# A nanobody on the helices and strands of a Nocardia DUF6624 protein

The surface covered here belongs to a DUF6624 domain-containing protein from Nocardia beijingensis, and it spans helices, short strands and their connecting loops. The binder is a nanobody (VHH) of 116 residues.

Target sequence: MPLLRQSVAEGKADRVHLAYLDDRVRTREKRPQVYGTQSLGLGGQICLLPIETLGRVNDRRAELGLPPLKEEDIANAWTIDEILVLSITY

Starting nanobody: EVQLQASGGGLVQAGGSLRLSCAASRSILDLNELGWYRQAPGKQRELVASINFLDIIYYPDSVKGRFAISRDNAENTVYLQMNSLKPEDTAVYYCNTWDFFGRDFWGQGTQVTVSS

Folding the sequences together gives this model.
Amino acid sequence: MPLLRQSVAEGKADRVHLAYLDDRVRTREKRPQVYGTQSLGLGGQICLLPIETLGRVNDRRAELGLPPLKEEDIANAWTIDEILVLSITY
Amino acid sequence: EVQLQASGGGLVQAGGSLRLSCAASRSILDLNELGWYRQAPGKQRELVASINFLDIIYYPDSVKGRFAISRDNAENTVYLQMNSLKPEDTAVYYCNTWDFFGRDFWGQGTQVTVSS
Repeated sequence: MPLLRQSVAEGKADRVHLAYLDDRVRTREKRPQVYGTQSLGLGGQICLLPIETLGRVNDRRAELGLPPLKEEDIANAWTIDEILVLSITY
Repeated sequence: EVQLQASGGGLVQAGGSLRLSCAASRSILDLNELGWYRQAPGKQRELVASINFLDIIYYPDSVKGRFAISRDNAENTVYLQMNSLKPEDTAVYYCNTWDFFGRDFWGQGTQVTVSS
């Protein structure tokens, strides 16, 4: 059973890795992320980058076995407009 | 696992400049955000510059216009150019990064001392 357990663990890690990669691609393209895996610090505060359909992000995370985001962190996520302004200024 | 090596600190007179370097043990394209923090004796560590994979840069007001962060992806290195240095900039400077899984990594510090 060690190979089966290892294969299951690798499959779970692959799903989490794919979720992070999808969000990385989206946020690099300045598009809202799907799973809320990417953050940005500003003024000593770390907040999530914009998230697609905020009210459903934890449903999408649960489908992949990711732990839920705290509601406070979802509420404080950067908006896409804020990111566009920051990108132009820098 | 990422190892960070910060260097470039030293003693400089007020008004002078220093350039810090932070070399990463793997590709910084695999890292979400890289930053510079400083800690003076008896004070909390504070962020002084950051750059992320979108090239969005942040500076607090205390260093804005004097410090500039940049990175060289080919050399896996992040820089902090510090100009118009003040005695209040005296601190140990640390580099930090976050990977795409939310894990953070810290380098050893490099001492910057600004004499009046």

All structures and effects reported here come from computational prediction, not from measurement. Residues are numbered sequentially along each chain, not by an antibody scheme. Every mutation is in the binder, and each mutant is built on and compared with the reference, the best design so far. The first reference is the starting nanobody, which the model cannot place reliably on the target.

## The three binding loops

The predicted verdict on tyrosine 58 to arginine, in CDR2, is reduced binding. Neither version docks reliably, so no contacts explain the loss, and Tyr58 stays.

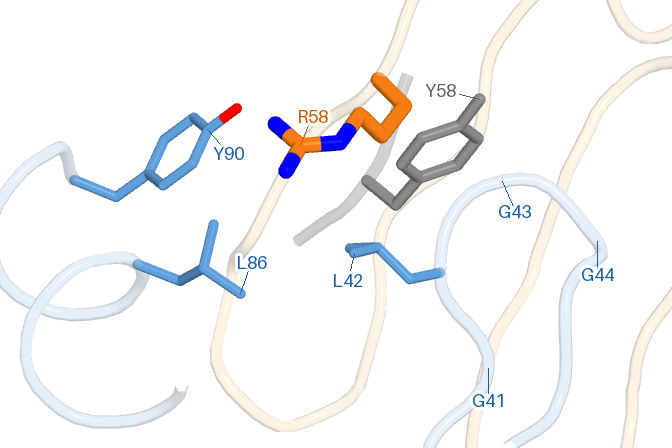
Tyrosine 58 to arginine near target Gly43, Leu86 and Tyr90, with the old side chain gray, the new one orange and target residues blue. These views use one predicted model apiece and draw its polar contacts as dashes; only those that persist from model to model count as bonds in the text.

If we introduce leucine 29 to threonine, leucine 54 to phenylalanine and phenylalanine 101 to glycine, we expect looser binding. All three loops change and the placement remains uncertain, so no single mutation can be blamed. None is kept.

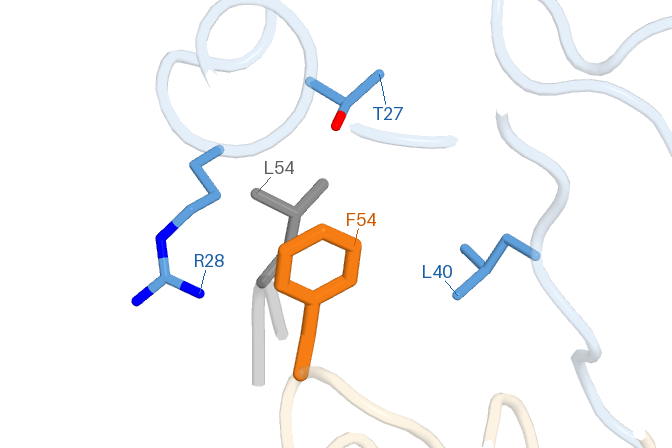
Leucine 54 to phenylalanine, with target Thr27, Arg28 and Leu40.

For glycine 102 to arginine, in CDR3, the computed binding call is an improvement. The nanobody now takes a defined position, with Arg102 against target Ile46. A long side chain where there was none plausibly provides an anchor. This mutant becomes the reference.

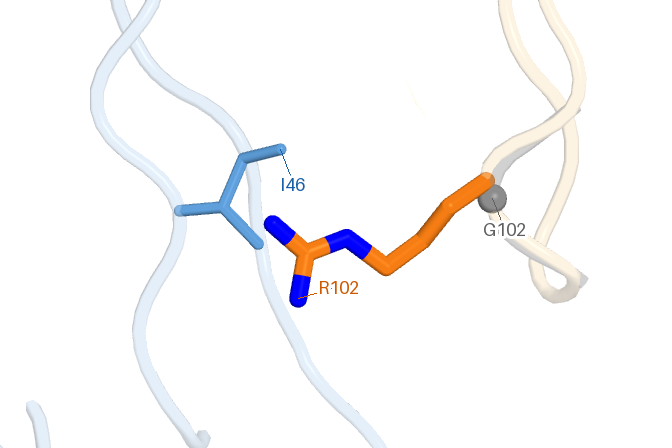
Glycine 102 to arginine beside target Ile46, with the old binder superposed on the new pose.

The mutant combining glutamate 33 to glutamine with phenylalanine 101 to tryptophan is predicted to bind about as well. Glu33 rests on target Gly41, whereas Gln33 only grazes Gly41 and Leu42. Trp101 reaches target His17 and Tyr20, where Phe101 has no persistent contact. Binder Phe53 also gains packing on target Arg24, and Phe100 on Tyr20. The extra contact brings no net benefit, and the reference stands.

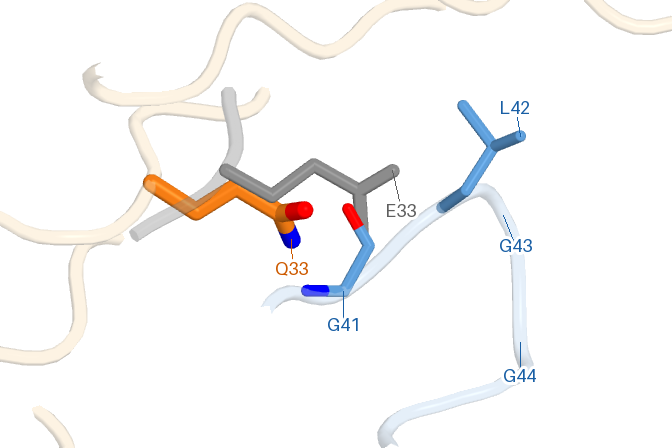
Glutamate 33 to glutamine, with target Gly41 through Gly44.

Judged against the reference, isoleucine 57 to phenylalanine confers essentially no change in modelled binding. The ring meets target Tyr90, which Ile57 does not consistently reach, but this appears to add little. Ile57 stays.

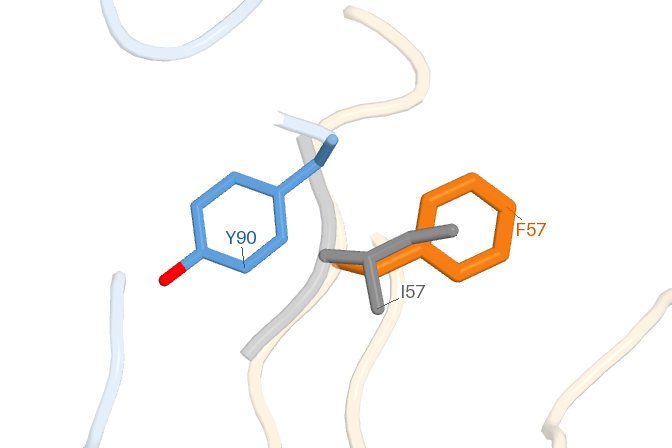
Isoleucine 57 to phenylalanine beside target Tyr90.

## The target's arginines and the strand around Leu40

The predicted verdict on aspartate 30 to arginine, in CDR1, is sharply reduced binding. Asp30 forms a salt bridge with target Arg24, and the mutant has no dependable placement. Reversing the charge likely turns attraction into repulsion, so Asp30 stays.

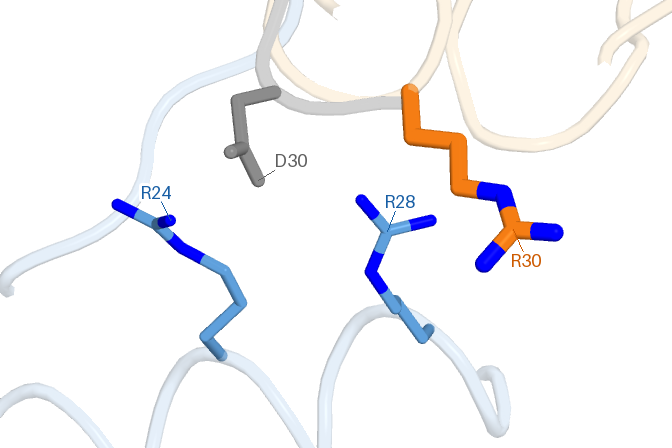
Aspartate 30 to arginine, overlaid on the earlier pose, with target Arg24 and Arg28.

If we introduce phenylalanine 53 to asparagine and phenylalanine 100 to leucine, we expect looser binding. Phe53 lies against target Thr27, Arg28, Leu40 and Leu49, and Phe100 against Arg24. Without these rings the docking becomes uncertain, perhaps because smaller side chains cover the surface poorly. Both mutations are dropped.

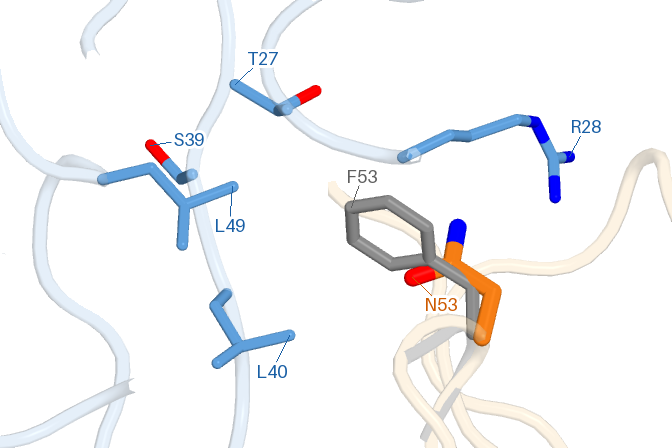
Phenylalanine 53 to asparagine, overlaid on the earlier pose, with target Thr27, Arg28, Leu40 and Leu49.

For leucine 29 to phenylalanine with asparagine 52 to aspartate, the computed call is weakened binding. In the reference, the Leu29 backbone hydrogen-bonds to target Arg28, while Asn52 touches target Leu40 and hydrogen-bonds to the Gly41 backbone. The mutant does not settle and is discarded. Aspartate lacks the amide donor of asparagine, which may matter, although the bulkier residue 29 could also contribute.

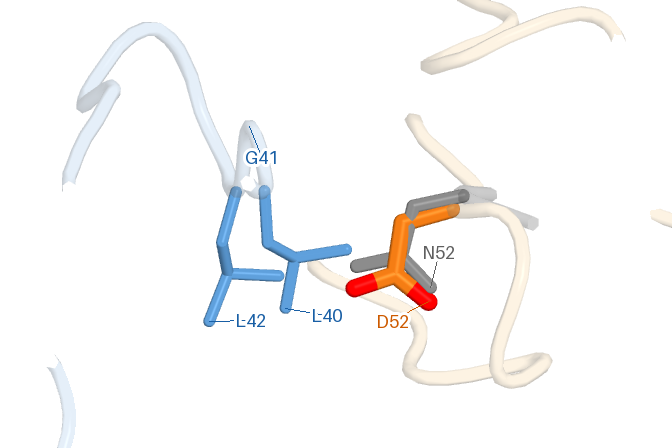
Asparagine 52 to aspartate, overlaid on the earlier pose, with target Leu40, Gly41 and Leu42.

The mutant with aspartate 30 to tyrosine, leucine 54 to lysine and isoleucine 56 to asparagine is predicted to bind far worse. It gives up the salt bridge to target Arg24 and replaces two nonpolar residues: Leu54, on target Arg28 and Leu40, and Ile56, on target Leu86. Any of these could explain why no reliable complex forms. The reference stands.

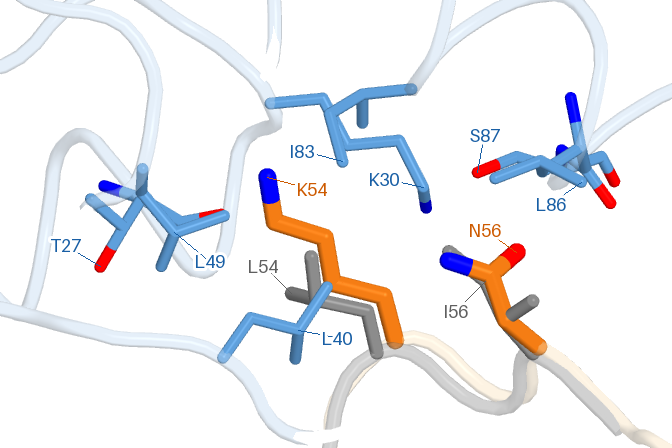
Leucine 54 to lysine and isoleucine 56 to asparagine, overlaid on the earlier pose, with target Thr27, Lys30, Leu40 and Leu86.

Judged against the reference, asparagine 32 to tyrosine, asparagine 52 to glycine and tyrosine 58 to tryptophan together confer greatly diminished predicted binding. The asparagines hydrogen-bond to the target backbone at Ser39 and Gly41 respectively, and Tyr58 covers target Gly43. All these positions face the same stretch of chain, and changing them together leaves the pose unresolved. None is kept.

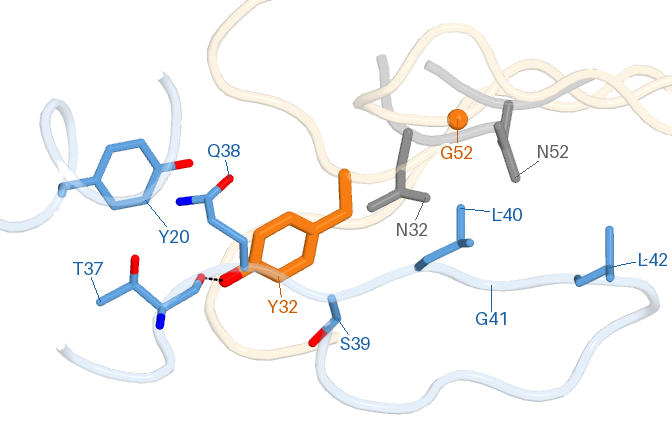
Asparagine 32 to tyrosine and asparagine 52 to glycine, with target Thr37 through Leu42.

The modelled verdict on asparagine 32 to phenylalanine is severely reduced binding. The ring cannot reproduce the side-chain hydrogen bond to the backbone of target Ser39, and the docking loses definition. In this background the substitution alone is enough to cause the loss, and Asn32 stays.

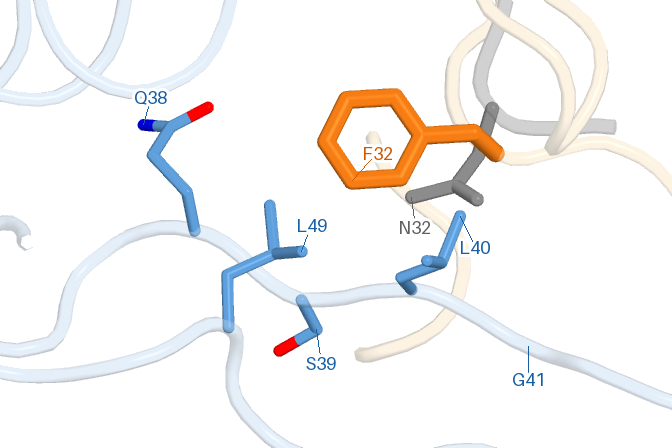
Asparagine 32 to phenylalanine, with target Gln38 through Gly41 and Leu49.

## CDR2 and CDR3 against the target's helices

If we introduce leucine 54 to tyrosine, isoleucine 56 to phenylalanine and tyrosine 58 to phenylalanine, we expect much tighter binding. Where Leu54 touches target Arg28 and Leu40, Tyr54 spreads over Thr27, Lys30, Leu40, Leu49 and Ile83 and hydrogen-bonds to the Thr27 backbone. Phe56 keeps target Leu86 and adds Leu40, Ser87 and Tyr90. Phe58 still covers target Gly43. The larger rings at 54 and 56 seem to fill a mostly nonpolar patch, though the individual contributions are not separated. This is the new reference.

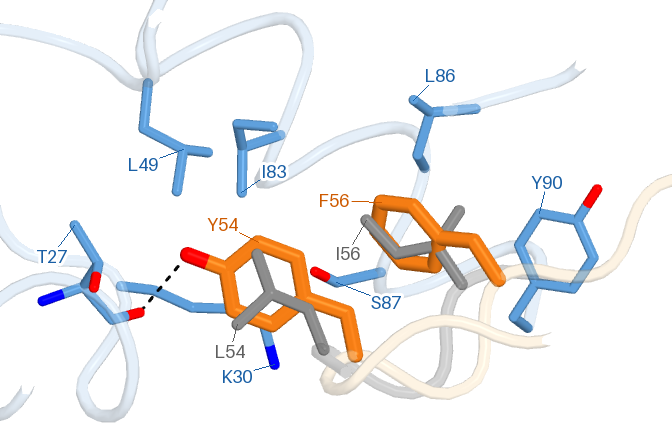
Leucine 54 to tyrosine and isoleucine 56 to phenylalanine, with target Thr27, Ile83, Leu86 and Tyr90.

For phenylalanine 53 to leucine with phenylalanine 100 to tyrosine, the computed call is greatly weakened binding. The reference has Phe53 on target Leu40 and Leu49 and Phe100 on Arg24, while the mutant has no trustworthy pose. Both replacements of Phe53 have accompanied losses, but position 100 changes each time too. Both phenylalanines stay.

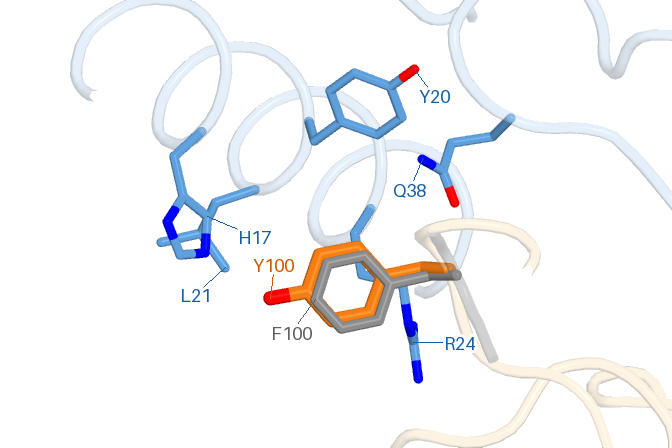
Phenylalanine 100 to tyrosine, with target Tyr20, Arg24 and Gln38.

The phenylalanine 101 to tyrosine mutant is predicted to bind better. The ring, which in the current reference lies on target Tyr20, stays there, and the new hydroxyl hydrogen-bonds to target His17. That bond is the likely benefit, and Tyr101 joins the reference.

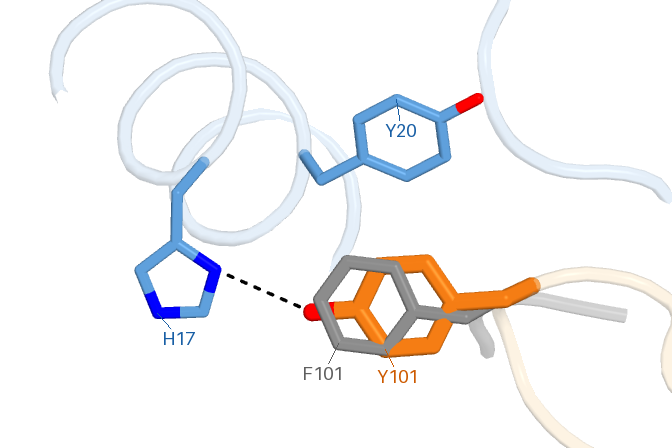
Phenylalanine 101 to tyrosine, with target His17 and Tyr20.

## The target's Gln38 to Gly41 segment

Judged against the reference, asparagine 32 to phenylalanine, isoleucine 57 to phenylalanine and phenylalanine 100 to aspartate confer far lower predicted binding. Before the change, Asn32 bonds to the target Ser39 backbone and the Ile57 backbone to target Tyr90. Phe100 packs against target Arg24 and Gln38, with a backbone hydrogen bond to the latter. The mutant cannot be placed reliably, echoing the earlier Phe32 result, and is discarded.

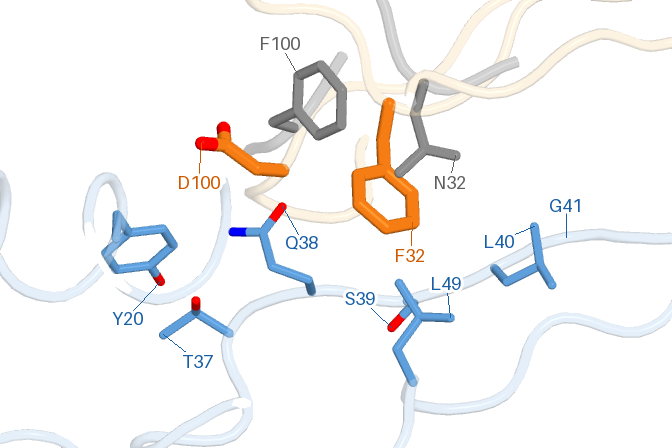
Asparagine 32 to phenylalanine and phenylalanine 100 to aspartate, with target Tyr20 and Thr37 through Gly41.

The predicted verdict on asparagine 32 to isoleucine with phenylalanine 100 to aspartate is improved binding. Ile32 trades the hydrogen bond to target Ser39 for packing on it, and pairs backbone to backbone with target Gly41. Asp100 only brushes target Arg24 and Thr37, giving up the contacts of the ring.

The interface also shifts elsewhere. Binder Asp30 gains a salt bridge to target Arg28, and Glu33 packs on target Leu42 and bonds to its backbone. Binder Phe53 leaves target Leu49, and Trp98 leaves Ser39 and Leu40. A better fit of CDR1 may outweigh these losses. Both mutations enter the reference.

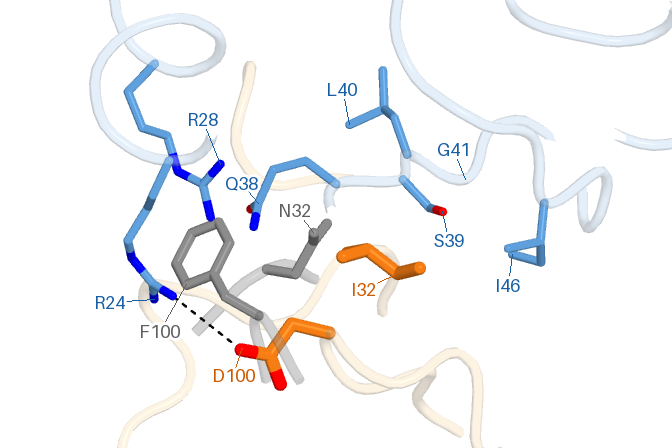
Asparagine 32 to isoleucine and phenylalanine 100 to aspartate, with target Arg24, Arg28, Ser39 and Gly41.

If we introduce isoleucine 32 to phenylalanine, isoleucine 57 to phenylalanine and aspartate 104 to glutamine, we expect tighter binding. Phe32 keeps the contacts with target Ser39 and Gly41 and adds Gln38. Phe57 meets target Tyr90 as Ile57 does, and binder Phe53 regains target Leu49. All three mutations are kept.

Only Gln104 distinguishes this design from the discarded Phe32, Phe57 and Asp100 mutant. Neither residue at 104 makes lasting contact with the target, so the contacts do not explain that difference. Phe32 evidently depends on its context.

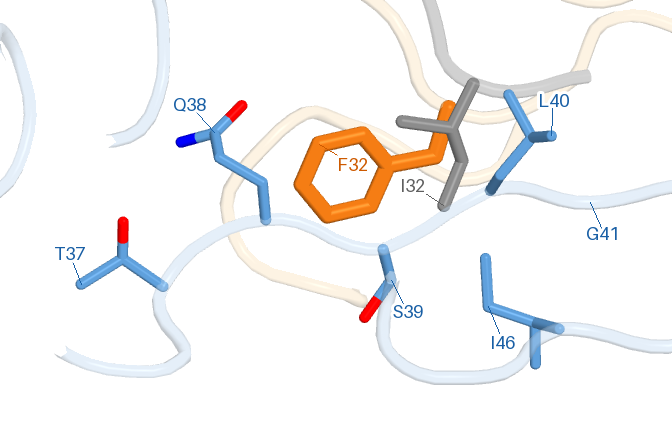
Isoleucine 32 to phenylalanine, with target Thr37 through Gly41 and Ile46.

## What the target wants from a binder

This last mutant is the best overall, with a confidently modelled interface and far better predicted binding than the start.

Final nanobody: EVQLQASGGGLVQAGGSLRLSCAASRSILDLFELGWYRQAPGKQRELVASINFYDFFFYPDSVKGRFAISRDNAENTVYLQMNSLKPEDTAVYYCNTWDDYRRQFWGQGTQVTVSS

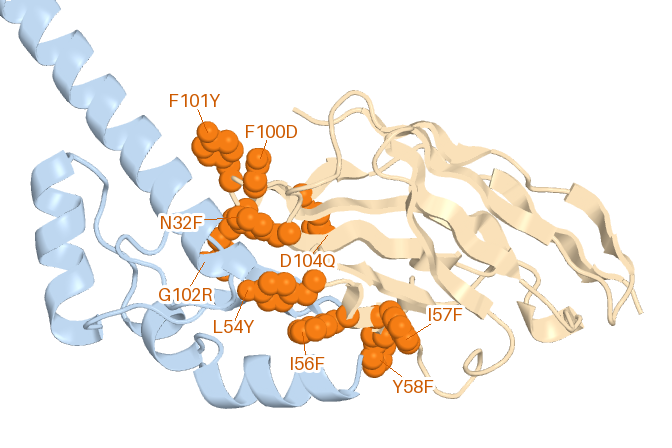
The final complex, with the target pale blue, the binder pale orange and side chains that differ from the start as orange spheres.

The predictions favor an aromatic CDR2. Binder Phe53, Tyr54 and Phe56 gather around target Leu40, between them reaching Leu49, Ile83 and Leu86, while Phe57 meets target Tyr90 and Phe58 covers Gly43. In CDR3, Tyr101 offers a ring to target Tyr20.

They also favor complementary charges. In the final model, binder Asp30 pairs with target Arg24 and Arg28, Asp100 with Arg24, and Arg102 with Asp73. Arg102 also hydrogen-bonds to target Ser39 and the Ile46 backbone.

The exposed target backbone from Gly41 to Gly44 takes hydrogen bonds from binder Glu33, Ser50, Asn52 and the backbone of residue 32. A nonpolar side chain at 32 suits some backgrounds, but phenylalanine succeeds only in the design that also carries Gln104.

The predictions argue against a positive charge at binder position 30. With less certainty, since these changes come in combinations, they also discourage replacing Phe53 or Asn52, or putting lysine at 54 and asparagine at 56.